# Designing a minibinder against BLOC-1-related complex subunit 7

Target, BLOC-1-related complex subunit 7 from Dermanyssoidea: MATAVMSTPTAAKVLFEDSKFHLTERVQSNVNGLGLLARQVLKGARSQQTLGQAAKNFAAQDSTIYNSEINLSKMQTLVASMQIQTTALQKHVHMIPALKKQMEQMNL

Starting binder: SELKRIISELRKYLRGARKLIKKLKKVLKKARKEGGISAEQEKELEKLIIKLVKTFRKIAKLQAEFDAAV

This is the structural model for those sequences.
């Protein structure tokens, strides 16, 4: 069941990799789709037709850009969750020697 | 920490791109109502498109940093 998978660190890693794949795909699509028109504008090919077409193509990318930002929001949450788990593990590892020493002093 | 920074910067530039696109859409809407793109509207579109190109260059660079960090 998905519930058991979602409760493990492996589930968070799987969701992160899925989000990474979708982010990479969306950014690549934006860059590829806009690159040729952008180069024409930068080279000074500034006819009304060229500017109008570039503007329409940028406008058409609005939903793709929105979805990319939403996906990054999800990834930011996943990264934060993974960092909290790592920090907790590091604290437990550092506390183990101190706890062992304290137990020895108490003859437990 | 580096990955968290890269994600934060990517979100910032994507939100900035959306703001520029919103302005672009307003100019296009006005041009359609007026039956064409005026010389003043051409200058405004050019300015917005140049800013968008610069923004997407930043996004592409950050995407490369993201790929290298993971």
């Amino acid at each position: 069941m998905a519930t058991a998978v979602m409760s493990t660190p492996t589930a968070a890693k799987v969701l992160f990799e899925d989000s990474k794949f979708h982010l990479t795909e969306r950014v690549q699509s934006n860059v590829n789709g806009l690159g040729l028109l952008a180069r024409q504008v930068l080279k000074g090919a500034r006819s009304q037709q060229t500017l109008g077409q570039a503007a329409k193509n940028f406008a058409a990318q609005d939903s793709t850009i929105y979805n990319s930002e939403i996906n990054l929001s999800k990834m930011q949450t996943l990264v934060a969750s993974m960092q909290i788990q790592t920090t907790a593990l590091q604290k437990h590892v550092h506390m183990i020697p101190a706890l062992k020493k304290q137990m020895e002093q108490m003859n437990l | 920490s580096e990955l968290k920074r890269i994600i934060s910067e990517l979100r910032k530039y994507l939100r900035g791109a959306r703001k520029l696109i919103k302005k672009l859409k307003k100019v296009l809407k006005k041009a359609r109502k007026e039956g064409g793109i005026s010389a003043e509207q051409e200058k405004e579109l050019e300015k917005l498109i140049i800013k968008l190109v610069k923004t997407f260059r930043k996004i592409a660079k950050l995407q490369a940093e993201f790929d290298a960090a993971v």

All structures and outcomes here are computed rather than measured, and real binding may differ.

## The connecting loop and helix ends

Trial 1. How does I37F+E42K alter the binder's interaction with the target?

Result: The predicted interaction is enhanced. In the binder's loop, Phe37 loses isoleucine's backbone hydrogen bond to target Gln48 but covers both Gln48 and Gly52, where the lack of a side chain may leave room for a ring. On helix 2, binder Lys42 keeps target Leu51 and releases Gln48. Either edit could be responsible. This variant becomes the parent sequence, which is replaced only when a trial improves on it.

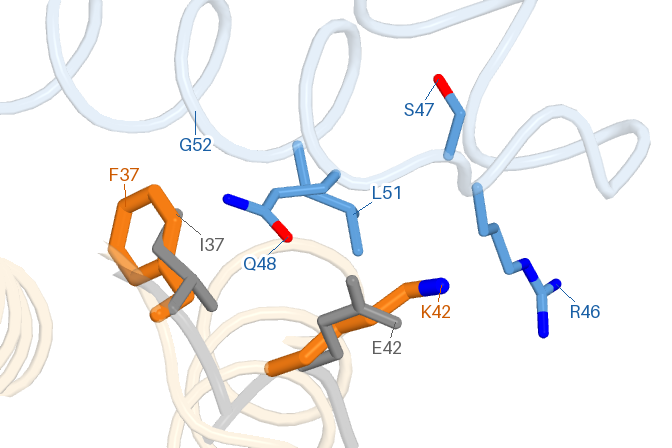
I37F+E42K near target Gln48, Leu51 and Gly52, with old side chains gray, new ones orange and target residues blue. These views use one predicted model apiece and draw its polar contacts as dashes; the discussion ignores those that don't recur across predictions.

Trial 2. What would you expect L45Q+E46D to do to binding strength?

Result: It is predicted to weaken it greatly, leaving no reliable placement for the binder. On helix 2 of the parent sequence, Leu45 rests against target Leu51 and Ala55, while Glu46 forms a salt bridge with target Arg46. Polar glutamine may suit that patch poorly, and aspartate may lack reach.

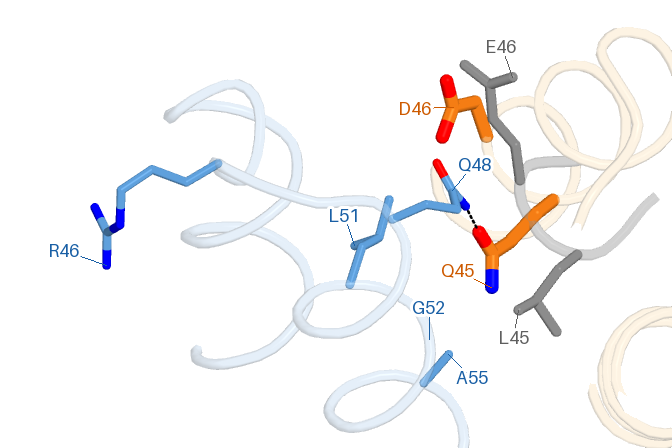
L45Q+E46D near target Arg46, Leu51 and Ala55.

Trial 3. How does K4E+D67N stack up against the parent sequence?

Result: Roughly level in predicted binding, so neither edit is kept. Near the end of helix 2, binder Asn67 gains a hydrogen bond to target Thr24 and firmer contact with Lys20. Early in helix 1, binder Glu4 only grazes target Val79, which lysine leaned on. The changes may cancel or simply matter little.

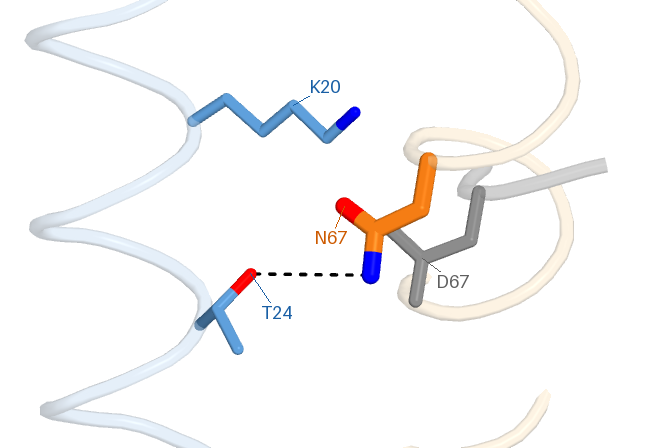
D67N beside target Lys20 and Thr24.

Trial 4. Would the binder bind better or worse after F37V+D67G?

Result: Worse, according to the prediction. Binder Val37 gives up the ring's contacts with target Gln48 and Gly52, and binder Glu46 loses its salt bridge. Position 67 has little contact to lose, though glycine may loosen its helix.

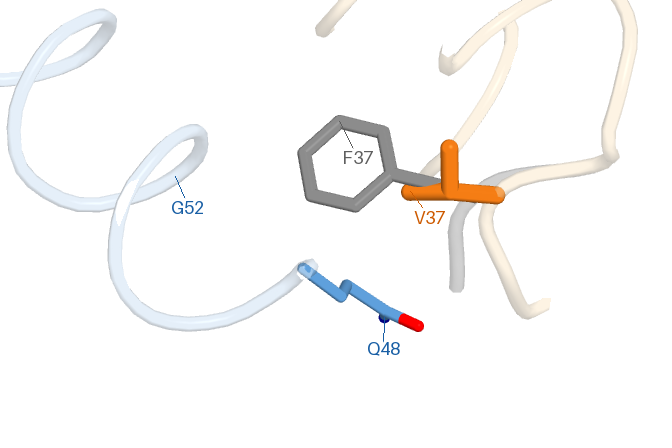
F37V beside target Gln48 and Gly52.

## The nonpolar faces and their edges

Trial 5. How does K4E+F56Q+V70I fare against the target?

Result: It is predicted to fare worse. On helix 2, binder Phe56 spans target Asn30, Phe58 and Ile65, whereas glutamine meets only Leu34, plausibly underfilling a largely nonpolar site. Binder Glu4 retains target Val79, while the terminal Ile70 loses target Phe16.

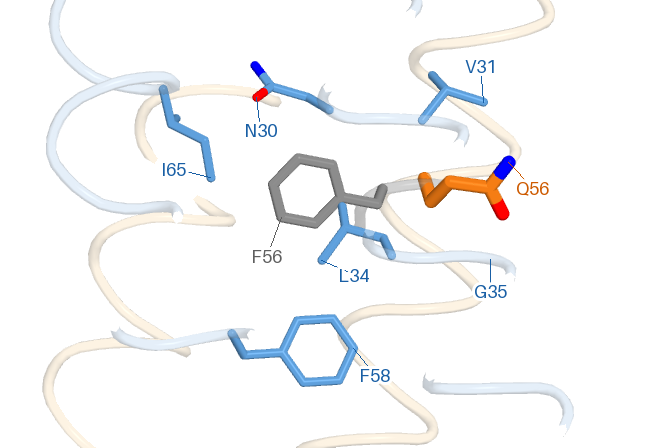
F56Q among target Asn30, Leu34, Phe58 and Ile65.

Trial 6. How does I7K+L24F+L28M alter the interaction?

Result: The predicted interaction is sharply diminished, and the binder's position becomes uncertain. Along helix 1 of the parent sequence, Ile7 nestles against target Leu72, Met75 and Gln76, while Leu24 and Leu28 meet target Ala55. Burying a charge at position 7 is a likely cost, though crowding around Ala55 could contribute.

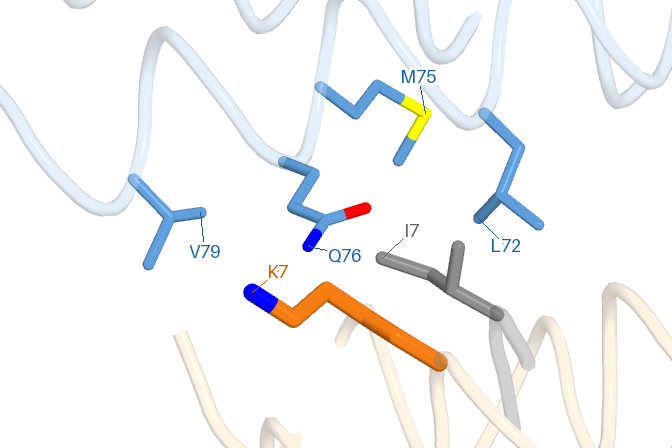
I7K among target Leu72, Met75, Gln76 and Val79.

Trial 7. What should L10Y+F37Y+I49A do to binding, if anything?

Result: It is expected to weaken it severely, with no dependable model of the complex. Alanine removes most of binder Ile49, which touches target Val41, Leu51, Ala54 and Ala55 from helix 2. Tyrosine may also be too bulky where binder Leu10 meets target Leu72. The loop's added hydroxyl cannot be judged separately.

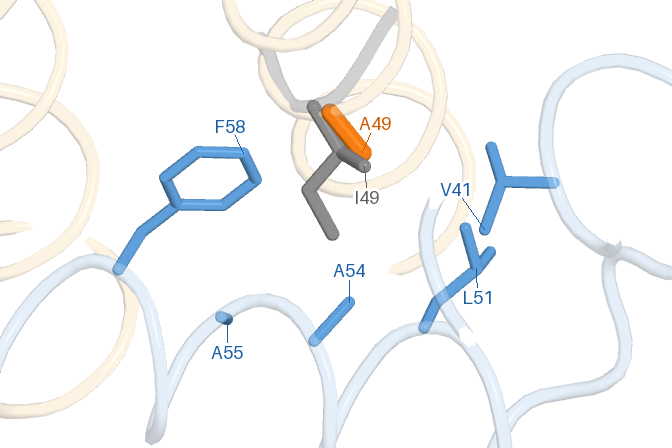
I49A laid onto the earlier design's pose, near target Val41, Leu51, Ala54 and Ala55.

Trial 8. Where does K4E+L10M+V70S stand against the parent sequence?

Result: Ahead of it in predicted binding, and all three edits carry forward. Binder Ser70 keeps valine's contacts with target Phe16 and Lys20 and adds a hydrogen bond to Lys20. Binder Glu4 and Met10 retain target Val79 and Leu72, respectively. The new bond may help, as may added packing of binder Phe56 against target Leu34 and binder Phe66 against target Leu23.

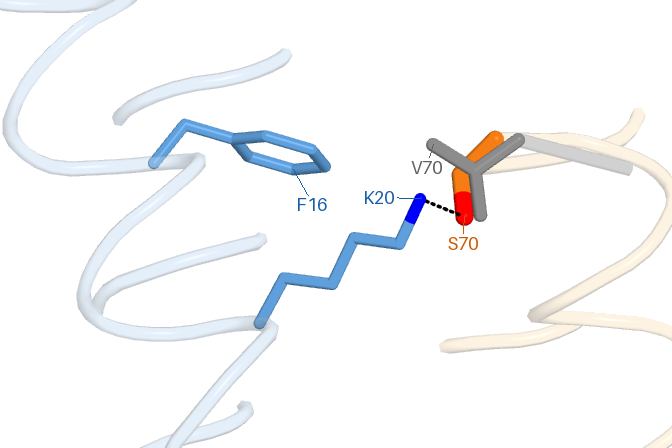
V70S beside target Phe16 and Lys20.

Trial 9. Would binding be better or worse after K42E+F56G?

Result: Worse, as modelled. Binder Gly56 only brushes target Val31 and Leu34, leaving the ring's site largely empty. Binder Glu42 loses lysine's contact with target Leu51 and its hydrogen bond to the backbone of target Arg46. Together with trial 5, this suggests that position 56 needs nonpolar bulk.

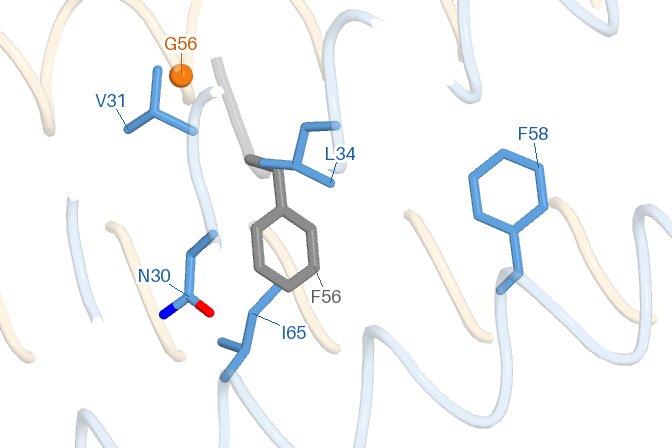
F56G among target Asn30, Val31, Leu34, Phe58 and Ile65.

Trial 10. How does F37W+L52V+S70Q fare compared with the parent sequence?

Result: It fares worse in the prediction. Binder Trp37 still covers target Gln48 and Gly52, and Val52 on helix 2 still reaches target Phe58. Binder Gln70, however, lets go of target Phe16 and Lys20, and binder Glu46 parts from target Arg46. These losses may outweigh the loop's regained backbone hydrogen bond.

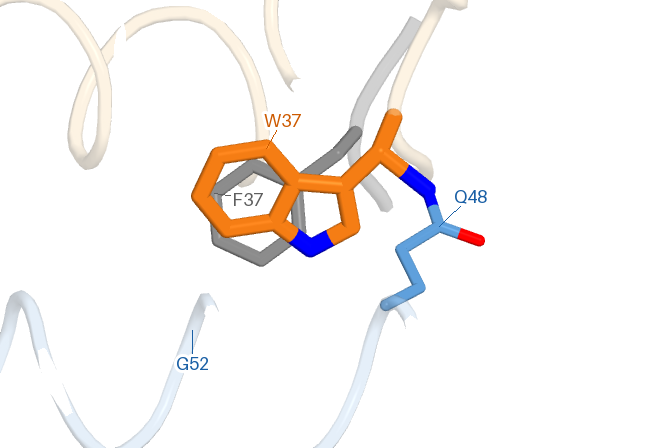
F37W beside target Gln48 and Gly52.

## The middle of helix 2

Trial 11. How does I50K alter the interaction?

Result: The predicted interaction is enhanced, and the edit is kept. Binder Ile50 only skims target Arg46, and lysine makes no consistent contact here, so the contacts do not explain the gain. A charged side chain may simply suit an exposed position better.

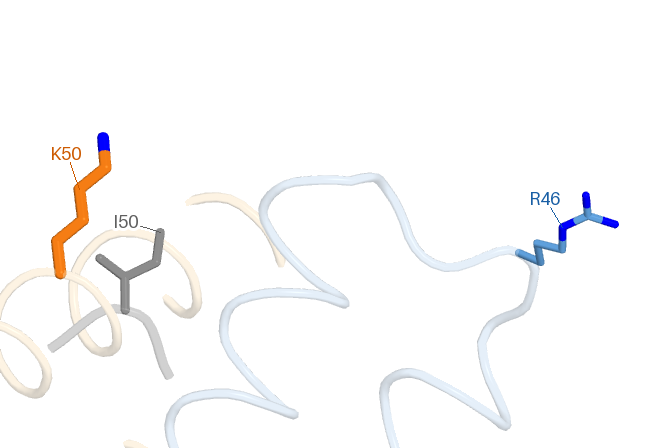
I50K near target Arg46.

Trial 12. What would you expect I49V+V53L to do to binding?

Result: It is predicted to strengthen it, and both edits join the parent sequence. Binder Val49 holds the same target residues that isoleucine now does: Leu37, Ala38 and Val41. One turn along, binder Leu53 keeps target Leu34 and adds Ala38. Shifting bulk along the helix may fit this nonpolar strip more closely.

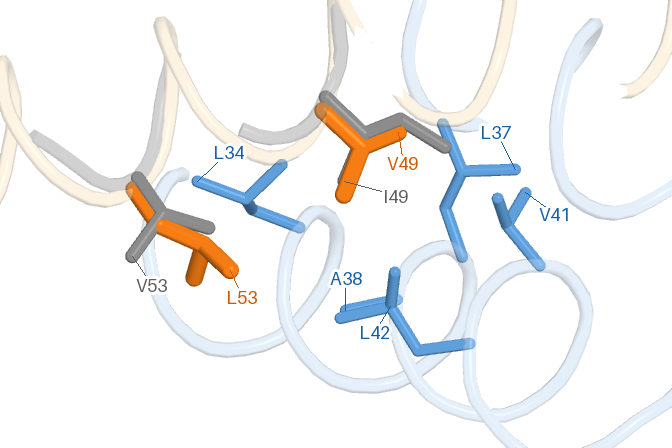
I49V+V53L along target Leu34, Leu37, Ala38 and Val41.

## Along helix 1 and across to helix 2

Trial 13. How does R18E+K25R stack up against the parent sequence?

Result: Far behind it in predicted binding, with no trustworthy bound arrangement. Binder Arg18 and Lys25 both form salt bridges from helix 1 to target Asp62. Arginine preserves the charge at 25, so repulsion from Glu18 is the likelier cause, although neither edit is tested alone.

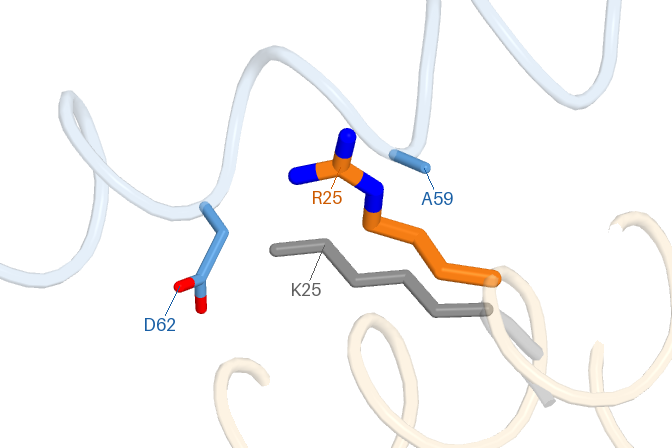
K25R laid onto the earlier design's pose, near target Ala59 and Asp62.

Trial 14. Would the binder bind better or worse after R11N+K25N?

Result: Much worse, by prediction, and its placement is again uncertain. Binder Arg11 pairs with target Glu69, hydrogen bonds to Gln76 and lies along Leu72 and Ser73. Short, neutral asparagines can replace neither that salt bridge nor the one from binder Lys25 to target Asp62, which probably accounts for the drop.

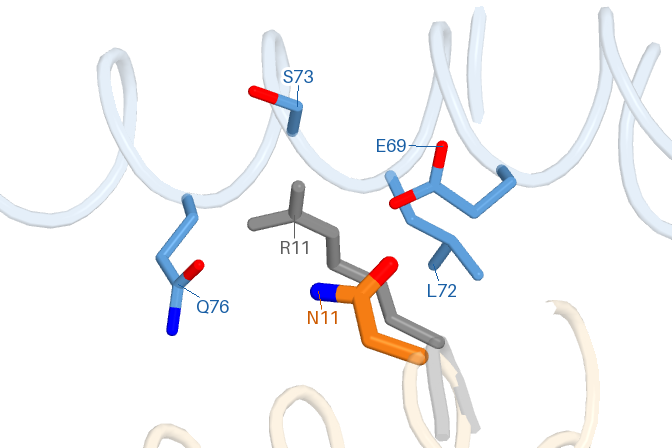
R11N laid onto the earlier design's pose, near target Glu69, Leu72, Ser73 and Gln76.

Trial 15. How does L24V+E46V fare against the target?

Result: It is predicted to fare worse. Binder Val24 scarcely reaches target Ala55, which leucine rests against, while binder Val46 keeps glutamate's current contacts with target Val41 and Leu42. Shorter reach at 24 and valine's weaker preference for helices are both plausible costs.

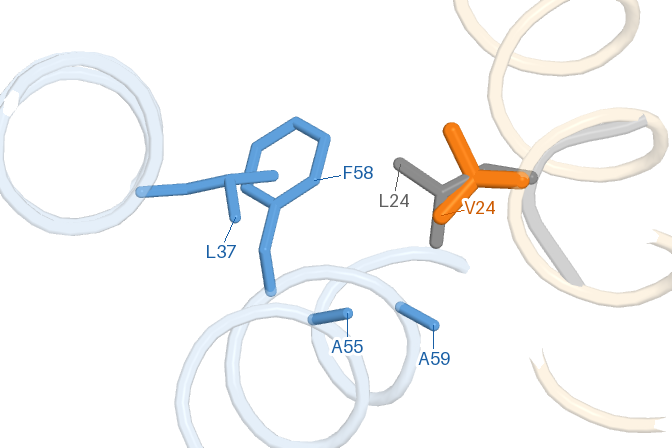
L24V near target Leu37, Ala55, Phe58 and Ala59.

Trial 16. How does E4D+L53M alter the interaction?

Result: The predicted interaction is essentially unaltered, so the parent sequence stays. Binder Asp4 trades contact with target Val79 for a further hydrogen bond to Gln76, while binder Met53 keeps target Leu34 but loses Ala38. Polar gains may offset lost packing.

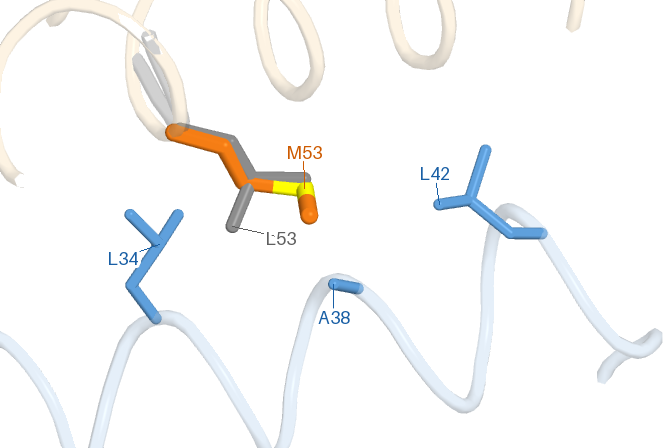
L53M near target Leu34, Ala38 and Leu42.

## The whole interface

The best design comes from trial 12 and is predicted to bind far better than the start. It carries K4E+L10M+I37F+E42K+I49V+I50K+V53L+V70S.

Final binder: SELERIISEMRKYLRGARKLIKKLKKVLKKARKEGGFSAEQKKELEKLVKKLLKTFRKIAKLQAEFDAAS

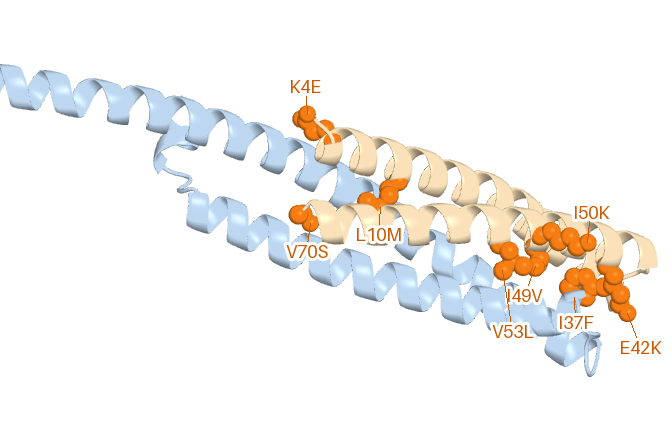
The final complex, with the target pale blue, the binder pale orange and side chains that differ from the start as orange spheres.

Most edits come in groups, so preferences at single positions are inferences. On binder helix 1, the predictions favor long, positive side chains at 11, 18 and 25, facing target Glu69 and Asp62. They also favor nonpolar residues at 7 and 10 against target Leu72, and leucines at 24 and 28 against target Ala55.

On helix 2, they favor a nonpolar run of Leu45, Val49, Leu52, Leu53 and Phe56 along target Leu34, Ala38, Val41 and their neighbors, with lysine at position 50 on the edge. The binder's loop does best with Phe37 over target Gln48 and Gly52, and its tail with a small, polar Ser70 beside target Lys20.

The predictions disfavor variants that remove or reverse helix 1's positive charges at the interface, put charged or polar groups at binder positions 7, 45 or 56, or cut 24, 37, 49 or 56 down so far that they no longer reach the target.